A minibinder for a mycobacterial VOC family protein

The target is a VOC family protein from Mycobacterium sp.

Target sequence: MPLLIGLHHVTVPSSDPVAASDWYVRVFDFAALLIEESENEVTAVLLQHSCGARLLLRRAAEPLATLRGYPLFGLSVANHDELLRWVERLTTFDVEHRGVHQAHLGWAVTVTGPDLVQIQLHTDEGPSGEGK

Starting binder: QTRIYEIDREKWDKGLKRYRREMRAFERYMDRLAGGDEAGTALAEAEIARVRRRLFHRLLKAAAHPYNQ

Backbone model:
């Protein structure tokens, strides 16, 4: 039986990987590791976060024909209080989001990134916080 | 012909700060010039994208090197 050993990366379609890279670095504190260039155009940027997440921002001519409104990927935050601190940061950075909502597996906020890519910040904490 | 570059962390961190500062200043300048109409906004966005590519390539040359040297 062949084995998988984890999630390597998420590919994020981008009309402008340079501009998108700057946004993910500024907003989420990613770091650029590798840059792919072809014919004097940046065609991809590989980002990595200290938490281990990797994003491959890859140039696409029409990145968003069917992705609007659906989160492309989620990032974990520890709990509801940490999620509220993220909302404050997003608001300070003038980043579009729809506020905190209760989800099936916890609490979440949906954030709008470059090319209208939707990103979910999701708690690892369950929605059964009755002891709050 | 696809080329892959590896980032020099120290040079990249310094160059990225300069890049961000210059891009913010240029974006503000172009926003003032665009006025309120759709044609002016489209021209400003195109010029901003062009300048961003130029400044990023400058950063790339200063702070990265070919991955397969």
């Amino acid at each position: 039986m062949p084995l998988l050993i984890g999630l390597h990366h998420v590919t994020v379609p981008s009309s402008d990987p340079v501009a998108a890279s700057d946004w993910y670095v500024r907003v989420f504190d990613f770091a650029a590791l590798l840059i792919e260039e072809s014919e004097n155009e940046v065609t991809a940027v590989l980002l990595q976060h200290s938490c281990g997440a990797r994003l491959l921002l890859r140039r696409a001519a029409e990145p968003l024909a069917t992705l609007r409104g659906y989160p492309l990927f989620g990032l974990s935050v520890a709990n509801h209080d940490e999620l509220l601190r993220w909302v404050e940061r997003l608001t300070t950075f003038d980043v579009e989001h729809r506020g905190v909502h209760q989800a099936h597996l916890g609490w979440a906020v949906t954030v709008t990134g470059p090319d209208l890519v939707q990103i979910q910040l999701h708690t690892d904490e369950g929605p059964s916080g009755e002891g709050k | 012909q696809t080329r892959i570059y590896e980032i020099d962390r120290e040079k990249w961190d310094k160059g990225l700060k300069r890049y961000r500062r210059e891009m913010r200043a240029f974006e503000r300048y172009m926003d003032r010039l665009a006025g309120g109409d759709e044609a002016g906004t489209a021209l400003a966005e195109a010029e901003i994208a062009r300048v961003r590519r130029r400044l990023f390539h400058r950063l790339l040359k200063a702070a990265a090197h070919p991955y397969n040297q």

Every structure and binding outcome here comes from prediction, and none has been measured.

The first step substitutes R to Y at position 52, in the binder's second helix. The variant's predicted affinity is far higher, and it becomes the incumbent. The starting binder cannot be placed reliably on the target, whereas Y52 now lies against target R26. An aromatic ring is a plausible partner for arginine's flat, charged tip, although there are no earlier contacts to compare.

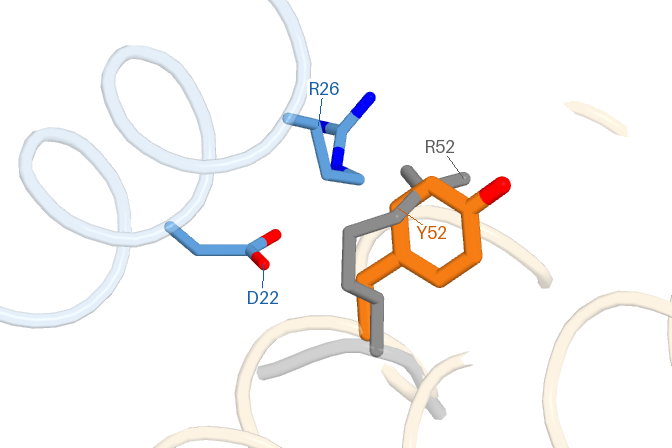
R to Y at position 52 near target D22 and R26, with the old binder laid onto the new pose, the old side chain gray, the new one orange and target residues blue. Throughout, dashed lines are the polar contacts of just the one model drawn; the text follows the consensus of the predictions, so the two can differ.

Computationally, the binder carrying K to P at position 14 binds comparably to the incumbent, which stays. Neither residue makes lasting contact with the target from this site in the first helix, and proline's tendency to disturb helices brings no evident penalty.

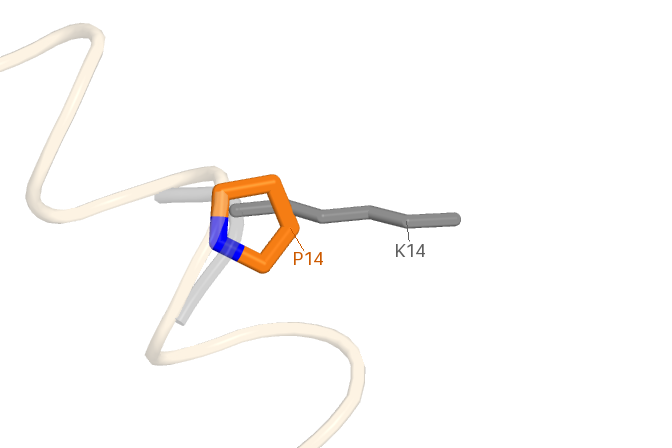
K to P at position 14, with no target residue close enough to draw.

R to F at position 9, also in the first helix, is expected to leave binding as is and is not kept. Arginine's hydrogen bond to the backbone of target A32 disappears, and phenylalanine finds no steady partner. Elsewhere, binder A64 meets target I35, which may compensate.

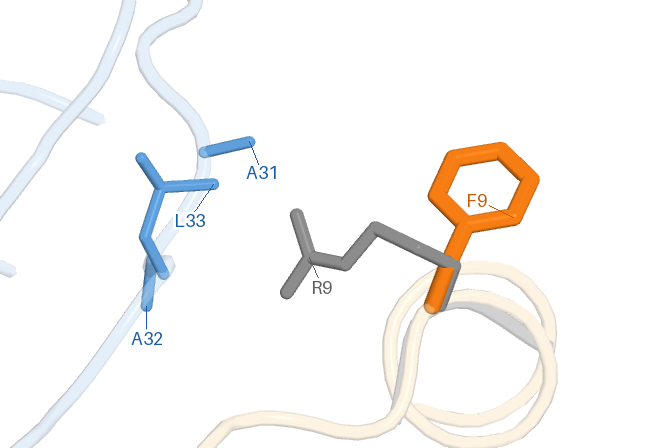
R to F at position 9, with target A31, A32 and L33.

The next step alters the binder's strand: I to H at position 4, E to M at position 6 and I to Y at position 7. Taken together, they appear to disfavor predicted binding strongly and are discarded. I4 only grazes target L34, I35 and E36, while H4 rests against L34 and E36 and hydrogen bonds to the latter. M6 keeps the contact with target L34. Y7 retains isoleucine's contacts along target A32 to L34, including the backbone bond to L33, and adds I35. Binder Y5 gains a hydrogen bond to target E37, while binder L60 leaves target I35. These contacts, mostly retained or gained, do not explain so large a decline.

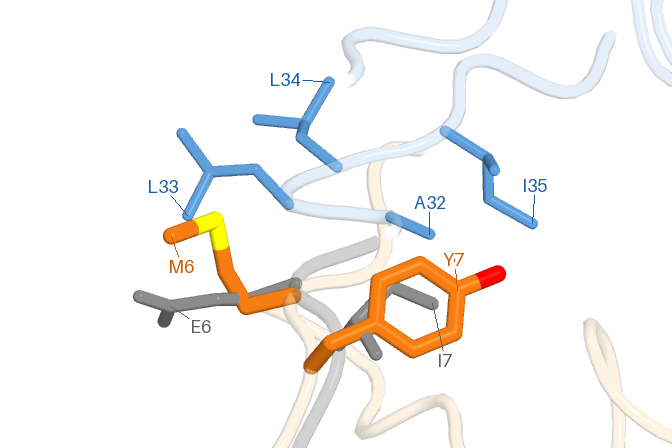
I to Y at position 7 and E to M at position 6, with target A32, L33, L34 and I35.

The variant with Q to D at position 1 has similar predicted affinity, so the incumbent stands. Either residue in this terminal loop only brushes target E37, S38 and E39, perhaps too loosely for an added negative charge to matter.

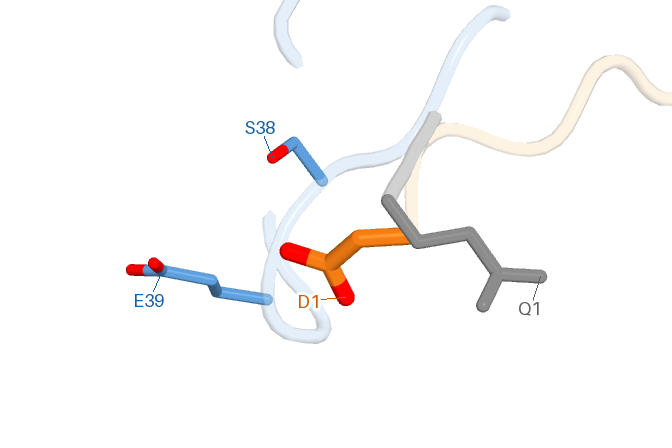
Q to D at position 1, with target S38 and E39.

Computationally, the binder carrying W to Y at position 12, D to F at position 31 and Y to R at position 52 binds more favorably than the incumbent, and all three substitutions are carried forward. In the first helix, Y12 gives up tryptophan's contact with target V25, stays against A31 and A32, and adds a hydrogen bond to the A32 backbone. Position 31, in the same helix, has no steady target contact before or after. The restored R52 lies against target D22 as well as R26, despite sharing the latter's charge. The new hydrogen bond may help, but no substitution can be credited alone. Tyrosine at position 52 is evidently dispensable in this setting.

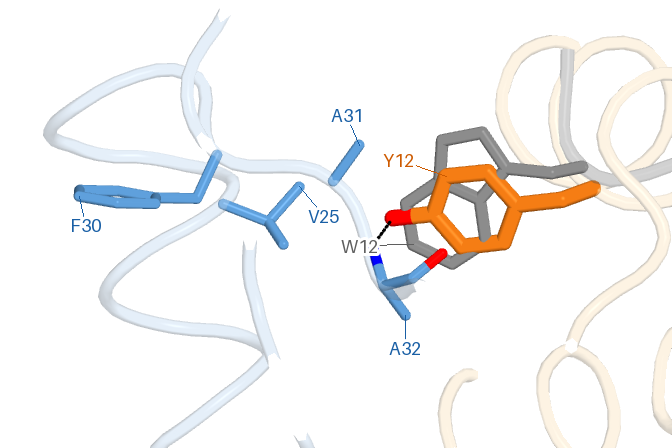
W to Y at position 12, with target V25, F30, A31 and A32.

Combining T to I at position 2, E to I at position 6 and F to Y at position 56 is expected to leave binding about the same, and the incumbent remains. In the loop, position 2 still skims target E36 and E37, while on the strand I6 sits more firmly on target L34. In the second helix, Y56 keeps target S21 and D22, trades V25 for V18 and hydrogen bonds to S21, apparently without net benefit.

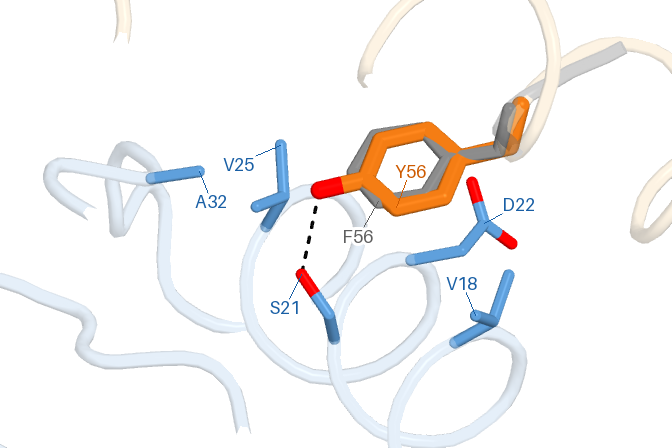
F to Y at position 56, with target V18, S21, D22, V25 and A32.

Taken as a set, Y to Q at position 12, R to K at position 52 and R to L at position 53 appear to disfavor modelled binding greatly and are dropped. Q12 preserves tyrosine's contacts, hydrogen bond included. K52 keeps target D22 and stays near the charge of R26 without resting against it. L53 retains target V18 and A19 but loses arginine's salt bridge to D16. Strand contacts shift, and binder R20 loses its bridge to target D29. The lost charge pairs are a plausible cause, though neither is tested separately.

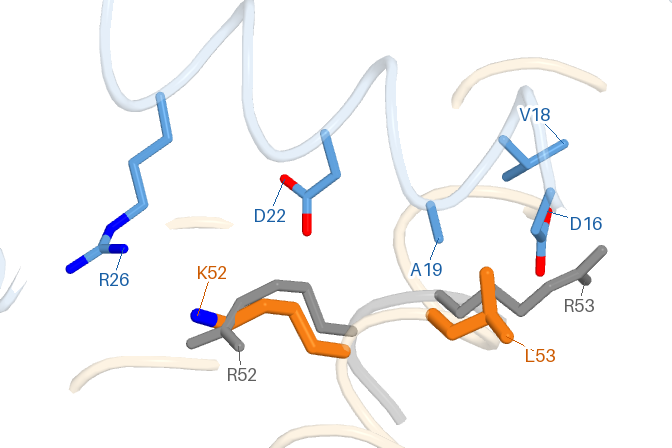
R to L at position 53 and R to K at position 52, with target D16, V18, A19, D22 and R26.

With F to T at position 56, predicted affinity is similar, and phenylalanine stays. Its ring covers target S21, D22 and V25, whereas threonine touches V18 and D22 and hydrogen bonds to D22. Binder K61 also stops leaning on target E37. A ring therefore seems optional at position 56.

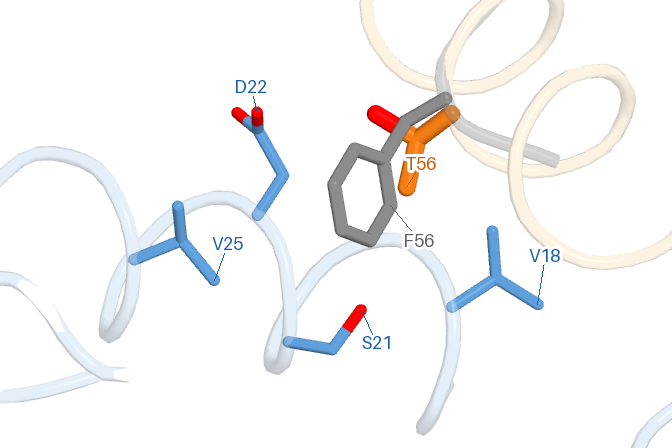
F to T at position 56, with target V18, S21, D22 and V25.

Computationally, the binder carrying R to K at position 20, R to I at position 53 and F to L at position 56 binds far less favorably and is set aside. In the first helix, K20 fails to keep the salt bridge to target D29 despite its positive charge. I53 holds only target A19, losing V18 and the bridge to D16. L56 exchanges target S21 and V25 for V18, which binder L60 also reaches, and binder R52 leaves target D22 and R26. Again the decline accompanies the loss of both bridges, suggesting that they help anchor the helices.

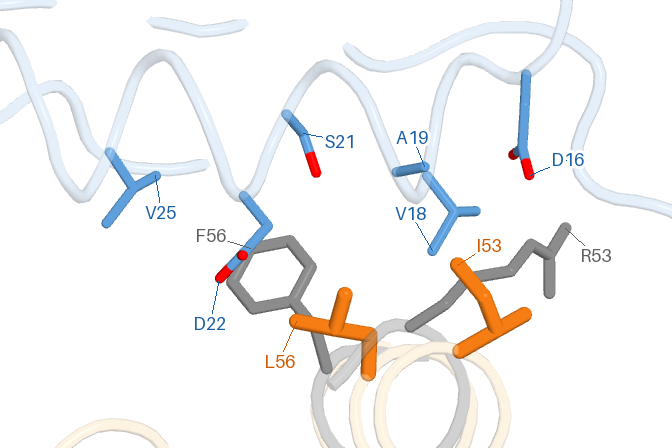
F to L at position 56 and R to I at position 53, with target D16, V18, A19, S21, D22 and V25.

Y to V at position 5, on the strand, is expected to leave binding as is and is not adopted. Valine loses the ring's contacts with target I35 and E37 but keeps the backbone hydrogen bond to I35. Binder K61 no longer lies against target E37 and bonds to the backbone of target N40, while binder A64 meets target I35 and binder H65 bonds to target E37. Backbone pairing and these adjustments may make up for the ring.

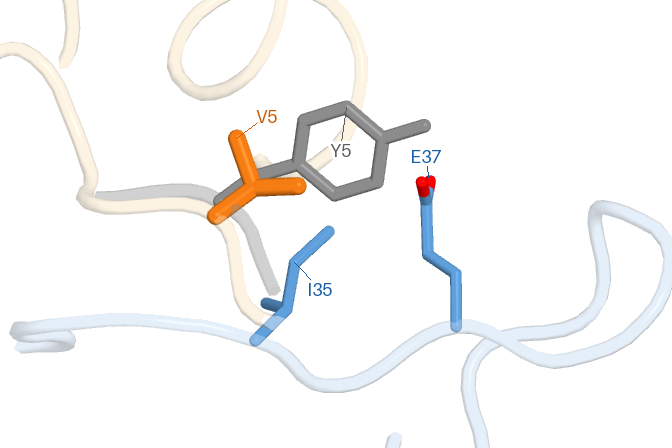
Y to V at position 5, with target I35 and E37.

Taken together, Y to V at position 5, Y to V at position 12 and F to R at position 56 appear to disfavor predicted binding severely, and the incumbent holds. In the incumbent, these positions touch target I35 and E37, A31 and A32, and S21, D22 and V25, respectively. The variant has no dependable placement to compare. Because V5 alone is tolerated, suspicion falls on the other substitutions or on the combination.

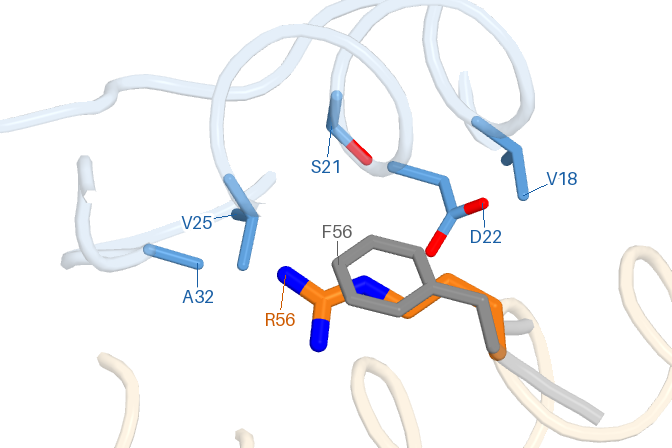
F to R at position 56, with target V18, S21, D22, V25 and A32.

The variant with L to M at position 16, in the first helix, has similar computed affinity and is not retained. Both hydrophobic side chains rest on target V25. Binder R9 gains a hydrogen bond to the target A32 backbone, while binder F56 loses target V25 and binder R20 loses its bridge to target D29. That bridge thus seems not to be essential by itself.

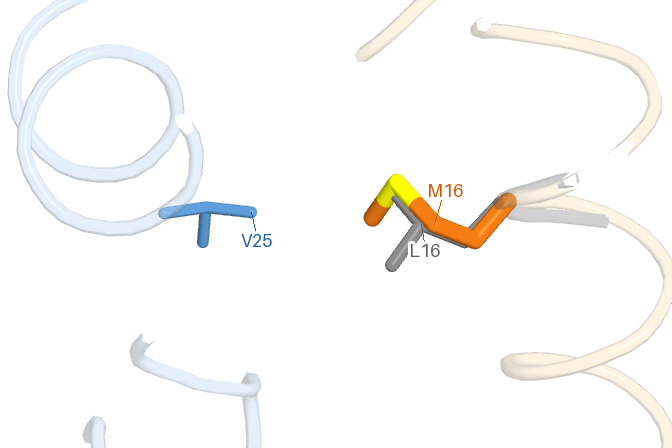
L to M at position 16, with target V25.

Computationally, the binder carrying R to D at position 52 binds less favorably than the incumbent, so arginine stays. Where arginine lies along target D22 and R26, aspartate forms a salt bridge with R26 but brings its negative charge near D22. That repulsion and the loss of the long side chain probably outweigh the new bridge.

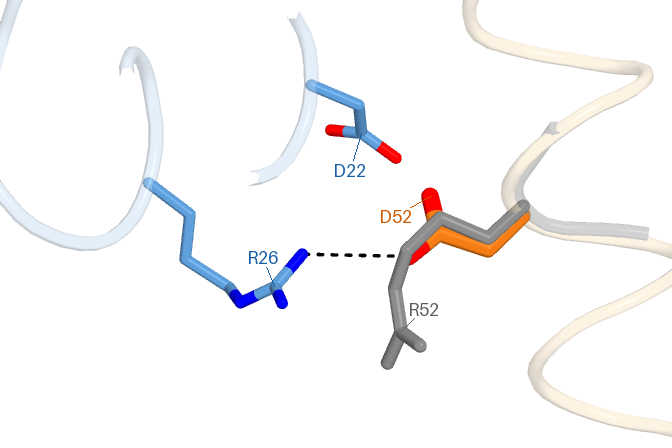
R to D at position 52, with target D22 and R26.

A step joining Y to W at position 12, R to T at position 53 and K to E at position 61 is expected to weaken binding greatly and is not carried forward. No reliable complex emerges, so the new contacts are unknown. The substitutions put at risk binder Y12's hydrogen bond to target A32 and the second helix's salt bridges to target D16 and E37. Binder E61 might also repel target E37, but these effects cannot be separated.

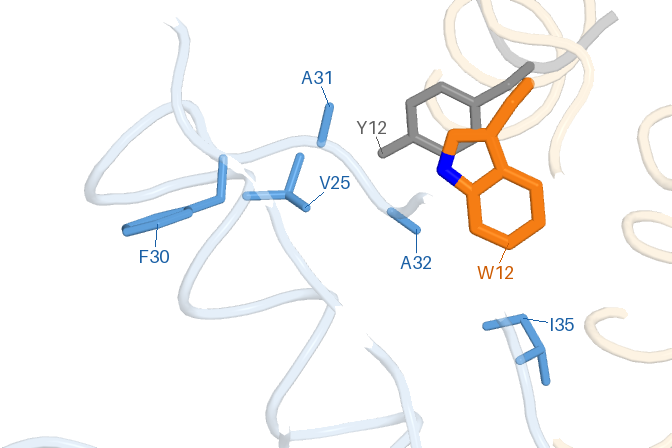
Y to W at position 12, with target V25, F30, A31, A32 and I35.

Taken on its own, L to A at position 60, in the second helix, appears to disfavor modelled binding, and leucine is kept. Leucine lightly touches target S21, A32, I35 and V45, whereas alanine settles against I35 alone. Binder L16 and R20 lose target V25 and D29, respectively, although binder Y5, Y19 and R52 gain contacts. Leucine may fill space that keeps the helices seated, even with such light contacts.

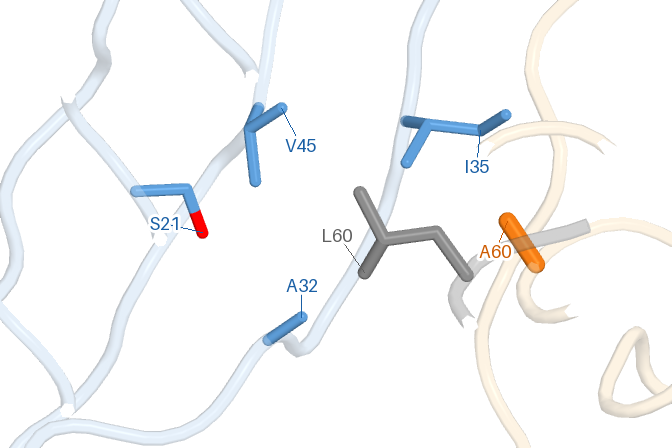
L to A at position 60, with target S21, A32, I35 and V45.

The best design overall is the incumbent from the sixth step. It differs from the start only by W to Y at position 12 and D to F at position 31, yet is predicted to bind far better, with a confidently modelled interface.

Final binder: QTRIYEIDREKYDKGLKRYRREMRAFERYMFRLAGGDEAGTALAEAEIARVRRRLFHRLLKAAAHPYNQ

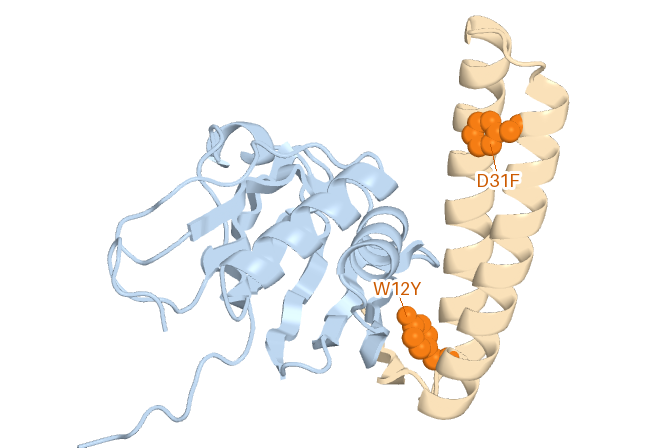
The whole final complex, with the target pale blue, the binder pale orange and the side chains that differ from the start as orange spheres.

The predictions favor a binder that pairs a strand with the target's strand and sets two helices against the neighboring surface. Binder R3, Y5 and I7 make backbone hydrogen bonds to target E37, I35 and L33. Position 5 accepts tyrosine or valine, while the isoleucines at positions 4 and 7 are safest left in place. From the first helix, the favored design offers tyrosine at position 12 to target A31 and A32, and leucine or methionine at position 16 to target V25. Binder Y19 and R20 reach target D22 and D29. Binder F31 accompanies Y12, but its own contribution is unknown.

On the second helix, the predictions favor arginine at position 53 facing target D16, lysine at position 61 facing target E37, and leucine's bulk at position 60, with binder H57 against target V18. Position 56 accepts phenylalanine, tyrosine or threonine. Single substitutions argue against aspartate at position 52 and alanine at position 60. Replacing binder R53, reversing the charge at position 61 and putting arginine at position 56 also look best avoided, although that evidence comes only from combined substitutions.